Q: The target is the bacterial nitrogen fixation protein NifX: MRVGFATTDNILINDHFGWAKNFAIYEINFDGFNFLENRCFEEDDEEEEFNKIDKKIDALKDLKIIFVGNIGGVAAARVVKSGIHPIRSKPGDTIEGVMESLKAVLSKNPPPWLKKIIIKENAAAGRSV

The starting binder is a nanobody, numbered sequentially like the target: QVQLQESGGGLVQAGGSLRLSCATSTHLSDINTAAWFRQAPGKEREFVAVLLWKSGRTDYANSVKNRFTISRDNAKNTVYLQMNSLKPEDTAVYYCAAIGRESLGNLGGNLYNWGQGTQVTVSS

In silico complex, binder last:
Amino acid sequence: MRVGFATTDNILINDHFGWAKNFAIYEINFDGFNFLENRCFEEDDEEEEFNKIDKKIDALKDLKIIFVGNIGGVAAARVVKSGIHPIRSKPGDTIEGVMESLKAVLSKNPPPWLKKIIIKENAAAGRSV
Amino acid sequence: QVQLQESGGGLVQAGGSLRLSCATSTHLSDINTAAWFRQAPGKEREFVAVLLWKSGRTDYANSVKNRFTISRDNAKNTVYLQMNSLKPEDTAVYYCAAIGRESLGNLGGNLYNWGQGTQVTVSS
């Protein structure tokens, strides 16, 4: 599955969803995780807030989880409605720290919301048999 | 489980320097991330510096950039914070923190193991 991180430095999860100019994208599976790309977003002060949110969500719709330093309630509701699970990280949390924790959770006892994502991913890939 | 012990705090005049040390009780291969945080009286704990163990990459809070340097000595299992050009606003309890490779649990929270803290006081 693919996950994304709002980040200014590809180290810290330190940016607000609405203002983030960059998301670091990772893929994770049974064998581990790897960096895929940085997705960049332009600032456009003339564009309406909801249009900016919806465009960002559309550009992230292949992700199952996003990790952000912060996110507003309206944006969070729209992200969830689009099928993406948003998580607020604490100041100083690192992408590598979260990815190692996620790897451990996936191999052990994932929470119900994450189990649903795994089931969906396996069904889409034809592995649910 | 990573155990951490800070030392090197104290009183220093503005413009001075201090070097904080953080002894780790575990093998360095068991550490993913080392960091320093600080907490001034009546304020929330804030990020200061981070070092990714595998790559050696570092980053800093804007308020300390170019004045503070995080580093490590693998032979001594020790993480350092060199603090130069100190200001009264740097006065805080400084905490060493680390994310272990065995860290399990909270996605987006409670990743760090914490030291006890060391007081740094910068007088004007």

A: All structures and binding effects here are computed rather than measured, and they may be mistaken.

Q: Does the mutant with I to T at position 99 and G to S at position 100 improve binding?

A: No, it is predicted to be a large regression. In CDR3, binder I99 rests against target G97, while the smaller, polar threonine makes no lasting contact. Position 100 makes none with either residue. Binder N32 also loses target E96, and other contacts shift. Glycine leaves room for a neighbour's nonpolar side chain, so losing that fit may be the cost. The starting design remains the reference.

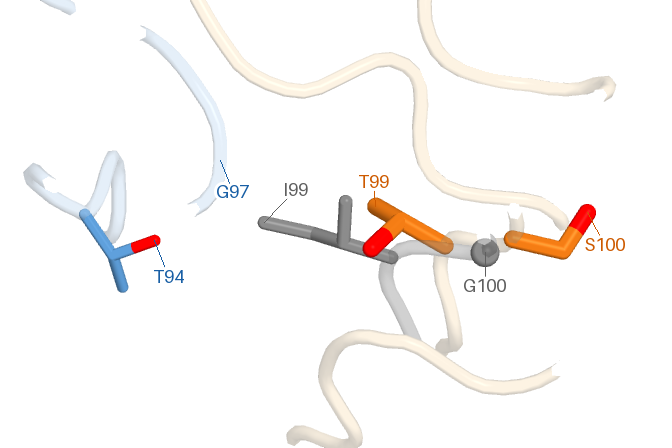
Binder substitutions I99T and G100S near target T94 and G97, with old side chains gray, new ones orange and target residues blue. In every panel, a dashed line is a polar contact in that particular model; some don't hold up in repeat predictions, and the text doesn't count them.

Q: How would N to T at position 32, L to W at 52 and L to Y at 111 change engagement with the target?

A: Predicted engagement weakens sharply. In the reference, N32 in CDR1 touches target E96, L52 in CDR2 lies against target I11 and T94, and L111 in CDR3 meets target D93 and V98. The mutant has no reliable placement, so its contacts are unknown. Aromatic rings may be too bulky where the leucines sit.

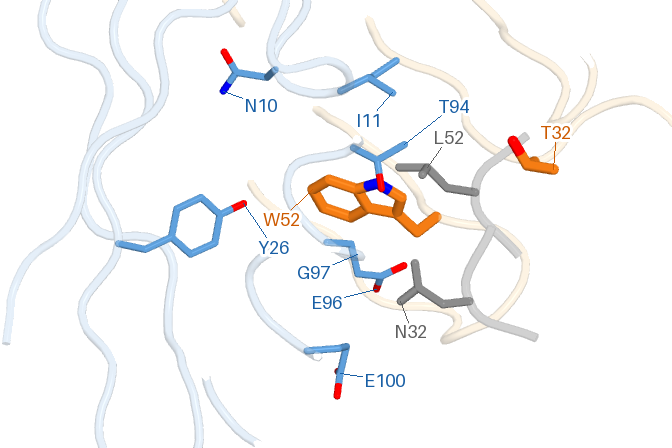
Binder L52W and N32T near target I11, T94 and E96.

Q: Would T to E at position 33 and G to N at 109 compromise the binder's hold?

A: Yes, the modelled hold is much poorer, with no dependable binding position. Binder T33 in CDR1 hydrogen-bonds to target T94, and G109 in CDR3 only grazes target K90 and D93. Glutamate may be too long and charged for that spot, or the loop may need glycine's flexibility.

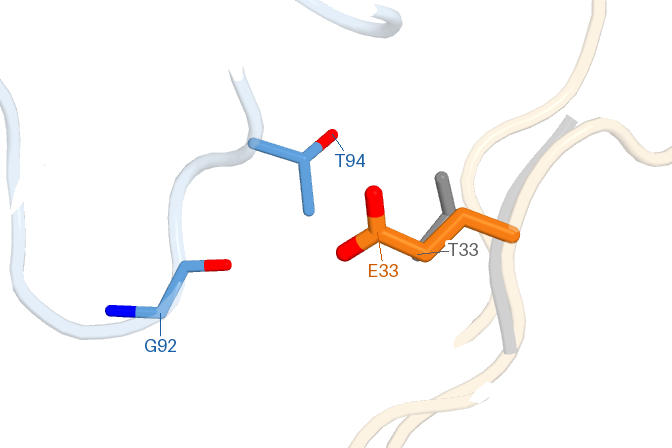
Binder T33E, overlaid on the reference pose, near target G92 and T94.

Q: Do R to L at position 57, I to V at 99 and G to S at 105 weaken or strengthen the grip?

A: They greatly weaken the predicted grip and leave the docking uncertain. Binder R57 in CDR2 hydrogen-bonds to the backbone of target D9 and leans on target I11. A leucine side chain cannot make that bond. Valine shortens the reach toward target G97, and serine adds bulk where CDR3 brushes target S101 and V105. Any of these could contribute.

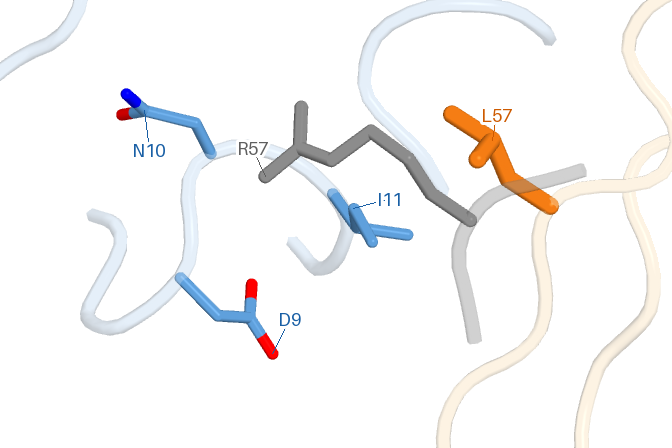
Binder R57L near target D9, N10 and I11.

Q: Is binding improved by N to Q at position 32, L to I at 52 and L to A at 107?

A: No, the computed result is far worse, and no convincing complex forms. Binder L107 in CDR3 nestles among target I87, S101, L102 and W113, a largely nonpolar patch that alanine would probably leave unfilled. The accompanying substitutions reshape the side chains facing target E96 and I11, so L107A cannot take all the blame.

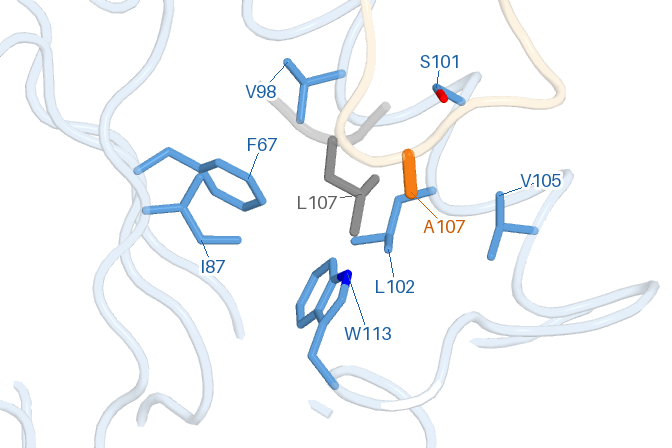
Binder L107A near target I87, S101, L102 and W113.

Q: What do I to L at position 99 and N to K at 106 do to engagement?

A: It is expected to fall steeply, and the binder's position becomes unclear. Leucine is as nonpolar as isoleucine but branches differently, which may matter against target G97. Binder N106 in CDR3 only skims target S101, so the old contacts say little about lysine's effect.

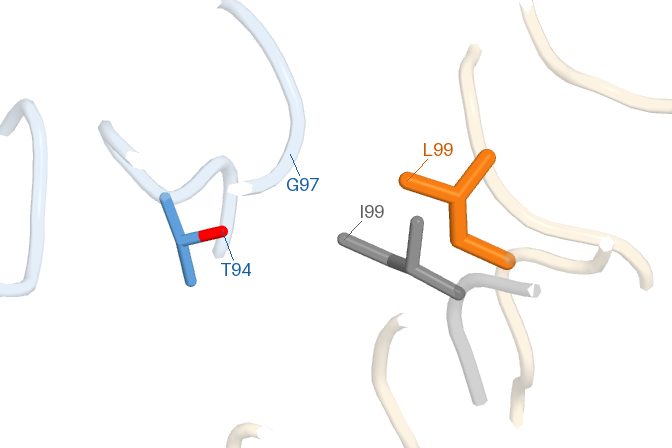
Binder I99L near target T94 and G97.

Q: Would N to I at position 32 and R to N at 101 loosen the hold?

A: Unlikely; the predicted hold tightens. Binder I32 keeps the contact with target E96 and adds target E100, plausibly lying along the nonpolar stems of these glutamates. Position 101 in CDR3 has no persistent contact before or after. Binder L104 now meets target E100 and S101, and the backbone of binder G105 hydrogen-bonds to that serine, although binder N110 loses its bond to target K90. Both substitutions carry forward into the new reference.

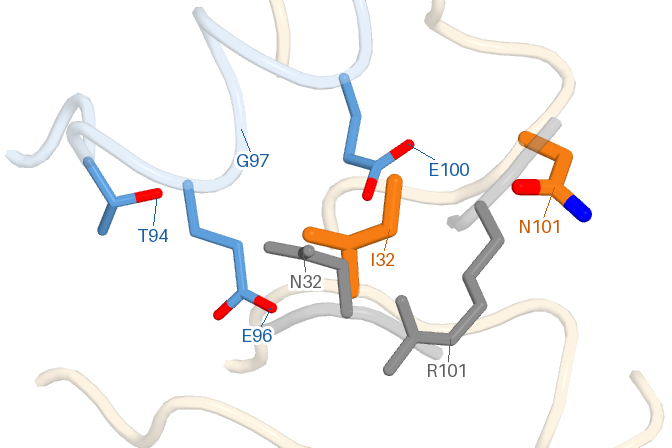
Binder N32I and R101N near target E96, G97 and E100.

Q: Is the grip weaker or stronger with L to M at position 52 and I to T at 99?

A: Much weaker in the prediction, with no trustworthy pose. Flexible methionine may fit target I11 and T94 less snugly than leucine. Threonine, which lost target G97 in an earlier mutant, is also suspect.

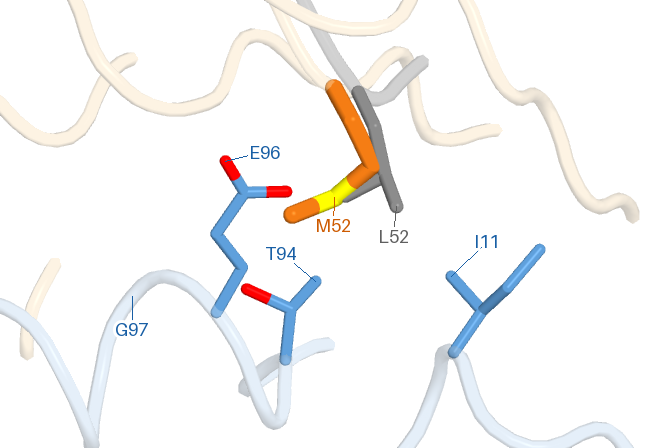
Binder L52M near target I11 and T94.

Q: Do I to L at position 99 and L to F at 104 make a better binder?

A: No, they bring a large predicted regression, and the complex is poorly defined. Binder L104 in CDR3 lies along a target helix at E100, S101 and A104, where a rigid ring may not fit. The changed branching opposite target G97 could equally be responsible.

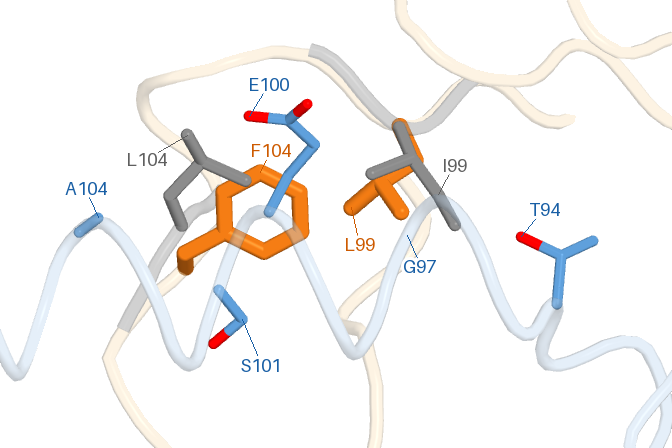
Binder L104F and I99L near target G97, E100, S101 and A104.

Q: How does engagement respond to T to I at position 33 and I to F at 99?

A: Modelled engagement drops heavily, without a credible docking. Isoleucine removes the hydroxyl that bonds to target T94, and phenylalanine brings a ring toward target G97. Both are larger than what they replace, so crowding is a possible cause.

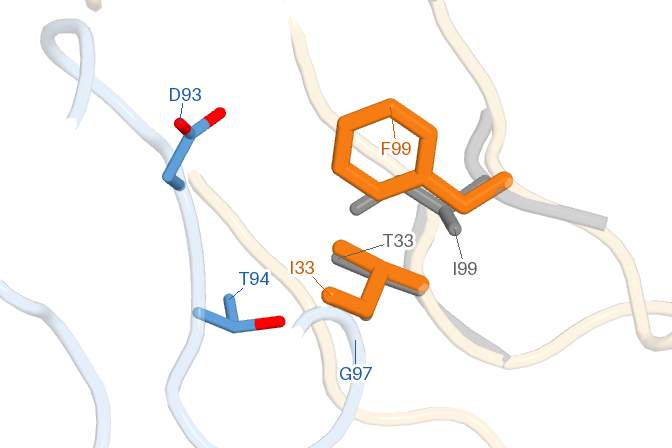
Binder T33I and I99F, overlaid on the reference pose, near target D93, T94 and G97.

Q: Would L to R at position 52 and G to T at 105 compromise the hold?

A: Yes, severely, according to the prediction, which cannot settle the binder's placement. Arginine puts a long, charged side chain where leucine meets nonpolar target I11. Threonine may restrict the backbone shape that lets binder G105 hydrogen-bond to target S101.

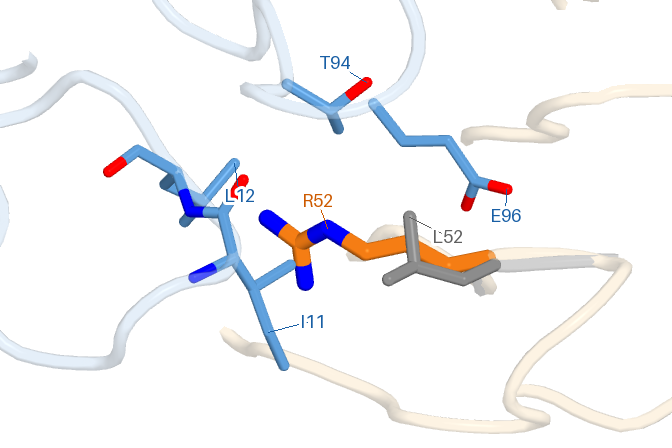
Binder L52R, overlaid on the reference pose, near target I11, L12 and T94.

Q: Which way does the grip move with I to S at position 32 and N to H at 106?

A: The predicted grip weakens. Binder I32 covers target E96 and E100, whereas serine hardly reaches target E96 and G97. The backbone of binder N106 hydrogen-bonds to target S101 in the reference, but histidine keeps no stable contact. Binder L104 trades target E100 and S101 for K108, and binder N110 regains its bond to target K90. This suggests that contact along the helix is worth more than that bond.

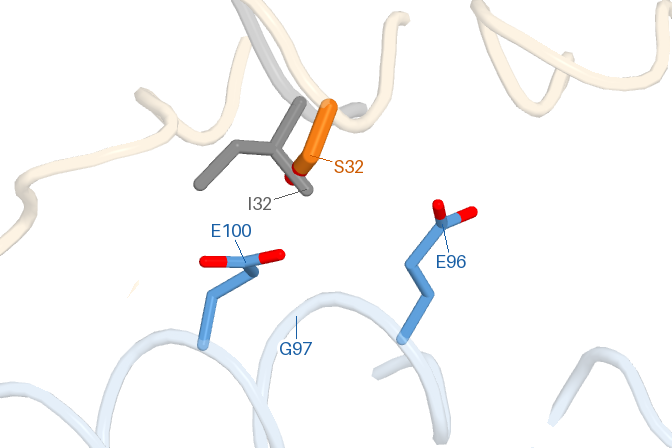
Binder I32S near target E96, G97 and E100.

Q: Are W to I at position 53 and G to S at 100 an improvement?

A: Yes, binding is predicted to improve, and this mutant becomes the reference. Neither position, in CDR2 and CDR3 respectively, touches the target consistently before or after, so contacts do not explain the gain. Serine being tolerated here makes I99T the likelier problem in the first mutant.

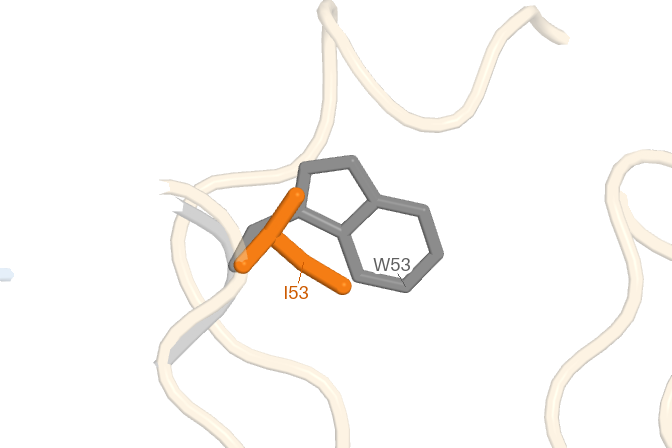
Binder W53I, with no target residue close enough to be drawn.

Q: How would T to H at position 33 and G to T at 105 affect engagement?

A: Computed engagement is far weaker, and the orientation is unresolved. Binder T33 both touches and hydrogen-bonds to target T94, where a histidine ring may lack room. Threonine at 105 could again disturb the backbone bond to target S101.

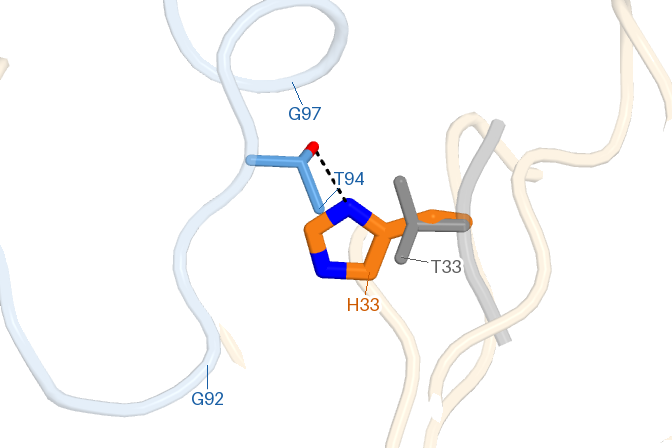
Binder T33H near target G92, T94 and G97.

Q: Would T to A at position 33, N to R at 101 and G to V at 108 put the hold at risk?

A: Unlikely; the hold is expected to tighten. Binder R101, the starting residue restored, now forms a salt bridge with target E100, where asparagine had no regular contact. In CDR3, glycine at 108 only brushed target I87, R88 and K90, while valine makes nonpolar contact with I87. These gains seem to outweigh the loss of the hydrogen bonds from binder T33 to target T94 and from binder G105 to target S101. Alanine scarcely touches T94, so smallness may matter more than a hydroxyl at 33. All three substitutions enter the reference.

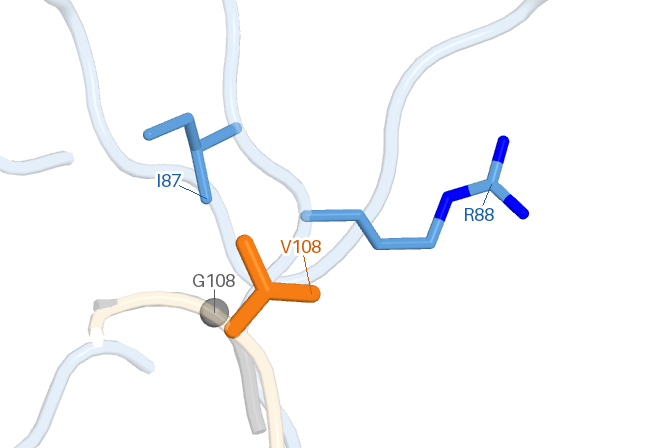
Binder G108V near target I87 and R88.

Q: Do L to Y at position 52 and V to I at 108 weaken or strengthen the grip?

A: They weaken the predicted grip greatly, leaving no well-defined pose. Tyrosine may not match leucine's fit against target I11 and T94, and isoleucine could crowd target I87. The reference stands.

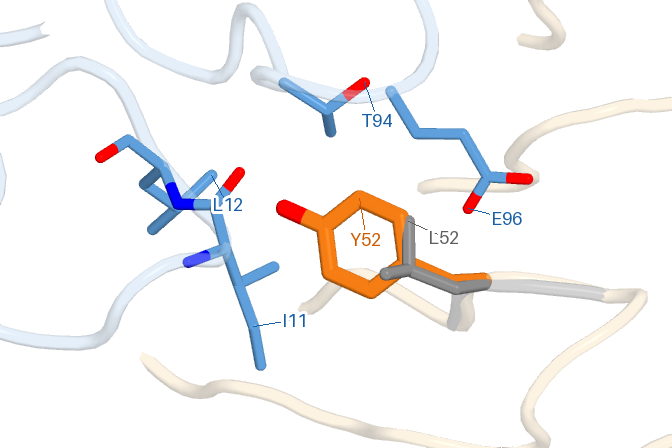
Binder L52Y, overlaid on the reference pose, near target I11, L12 and T94.

Q: Which design is best overall?

A: The last reference, which has a confidently modelled interface and far better predicted binding than the start. It carries N32I, T33A, W53I, G100S and G108V: QVQLQESGGGLVQAGGSLRLSCATSTHLSDIIAAAWFRQAPGKEREFVAVLLIKSGRTDYANSVKNRFTISRDNAKNTVYLQMNSLKPEDTAVYYCAAISRESLGNLVGNLYNWGQGTQVTVSS

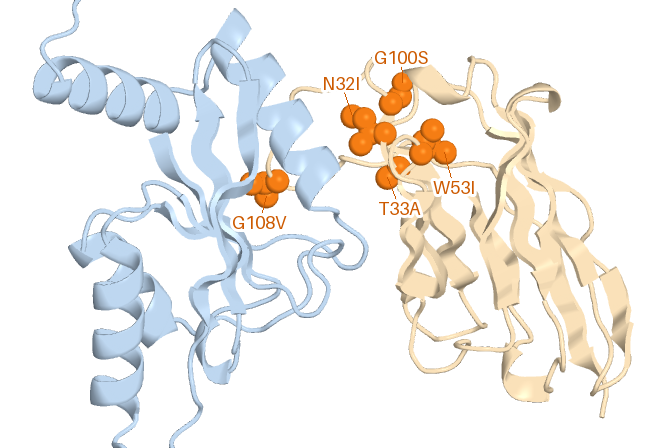
The final complex, with the target pale blue, the binder pale orange and side chains that differ from the start as orange spheres.

Q: What does this target want from a binder?

A: The predictions favor closely fitted nonpolar side chains along the target helix and beside it: binder I32 against E96 and E100, I99 against G97, L104 by A104, L107 against L102 and W113, and V108 against I87. Binder L52 covers target I11 and T94, while binder F37, F47 and V50 cover target G92 and L12.

The favored polar partners are binder R101 for target E100, R57 for the backbone of target D9, Y112 for the backbone of target G92, and the backbone of N106 for target S101. Binder D59 sits near the like-charged target D9, but no mutant tests it.

The predictions favor keeping binder position 33 small and 105 as glycine, and avoiding serine at 32 or any replacement of L52 or I99, even by similar residues. Every mutant changes several positions at once, so each of these preferences is an inference.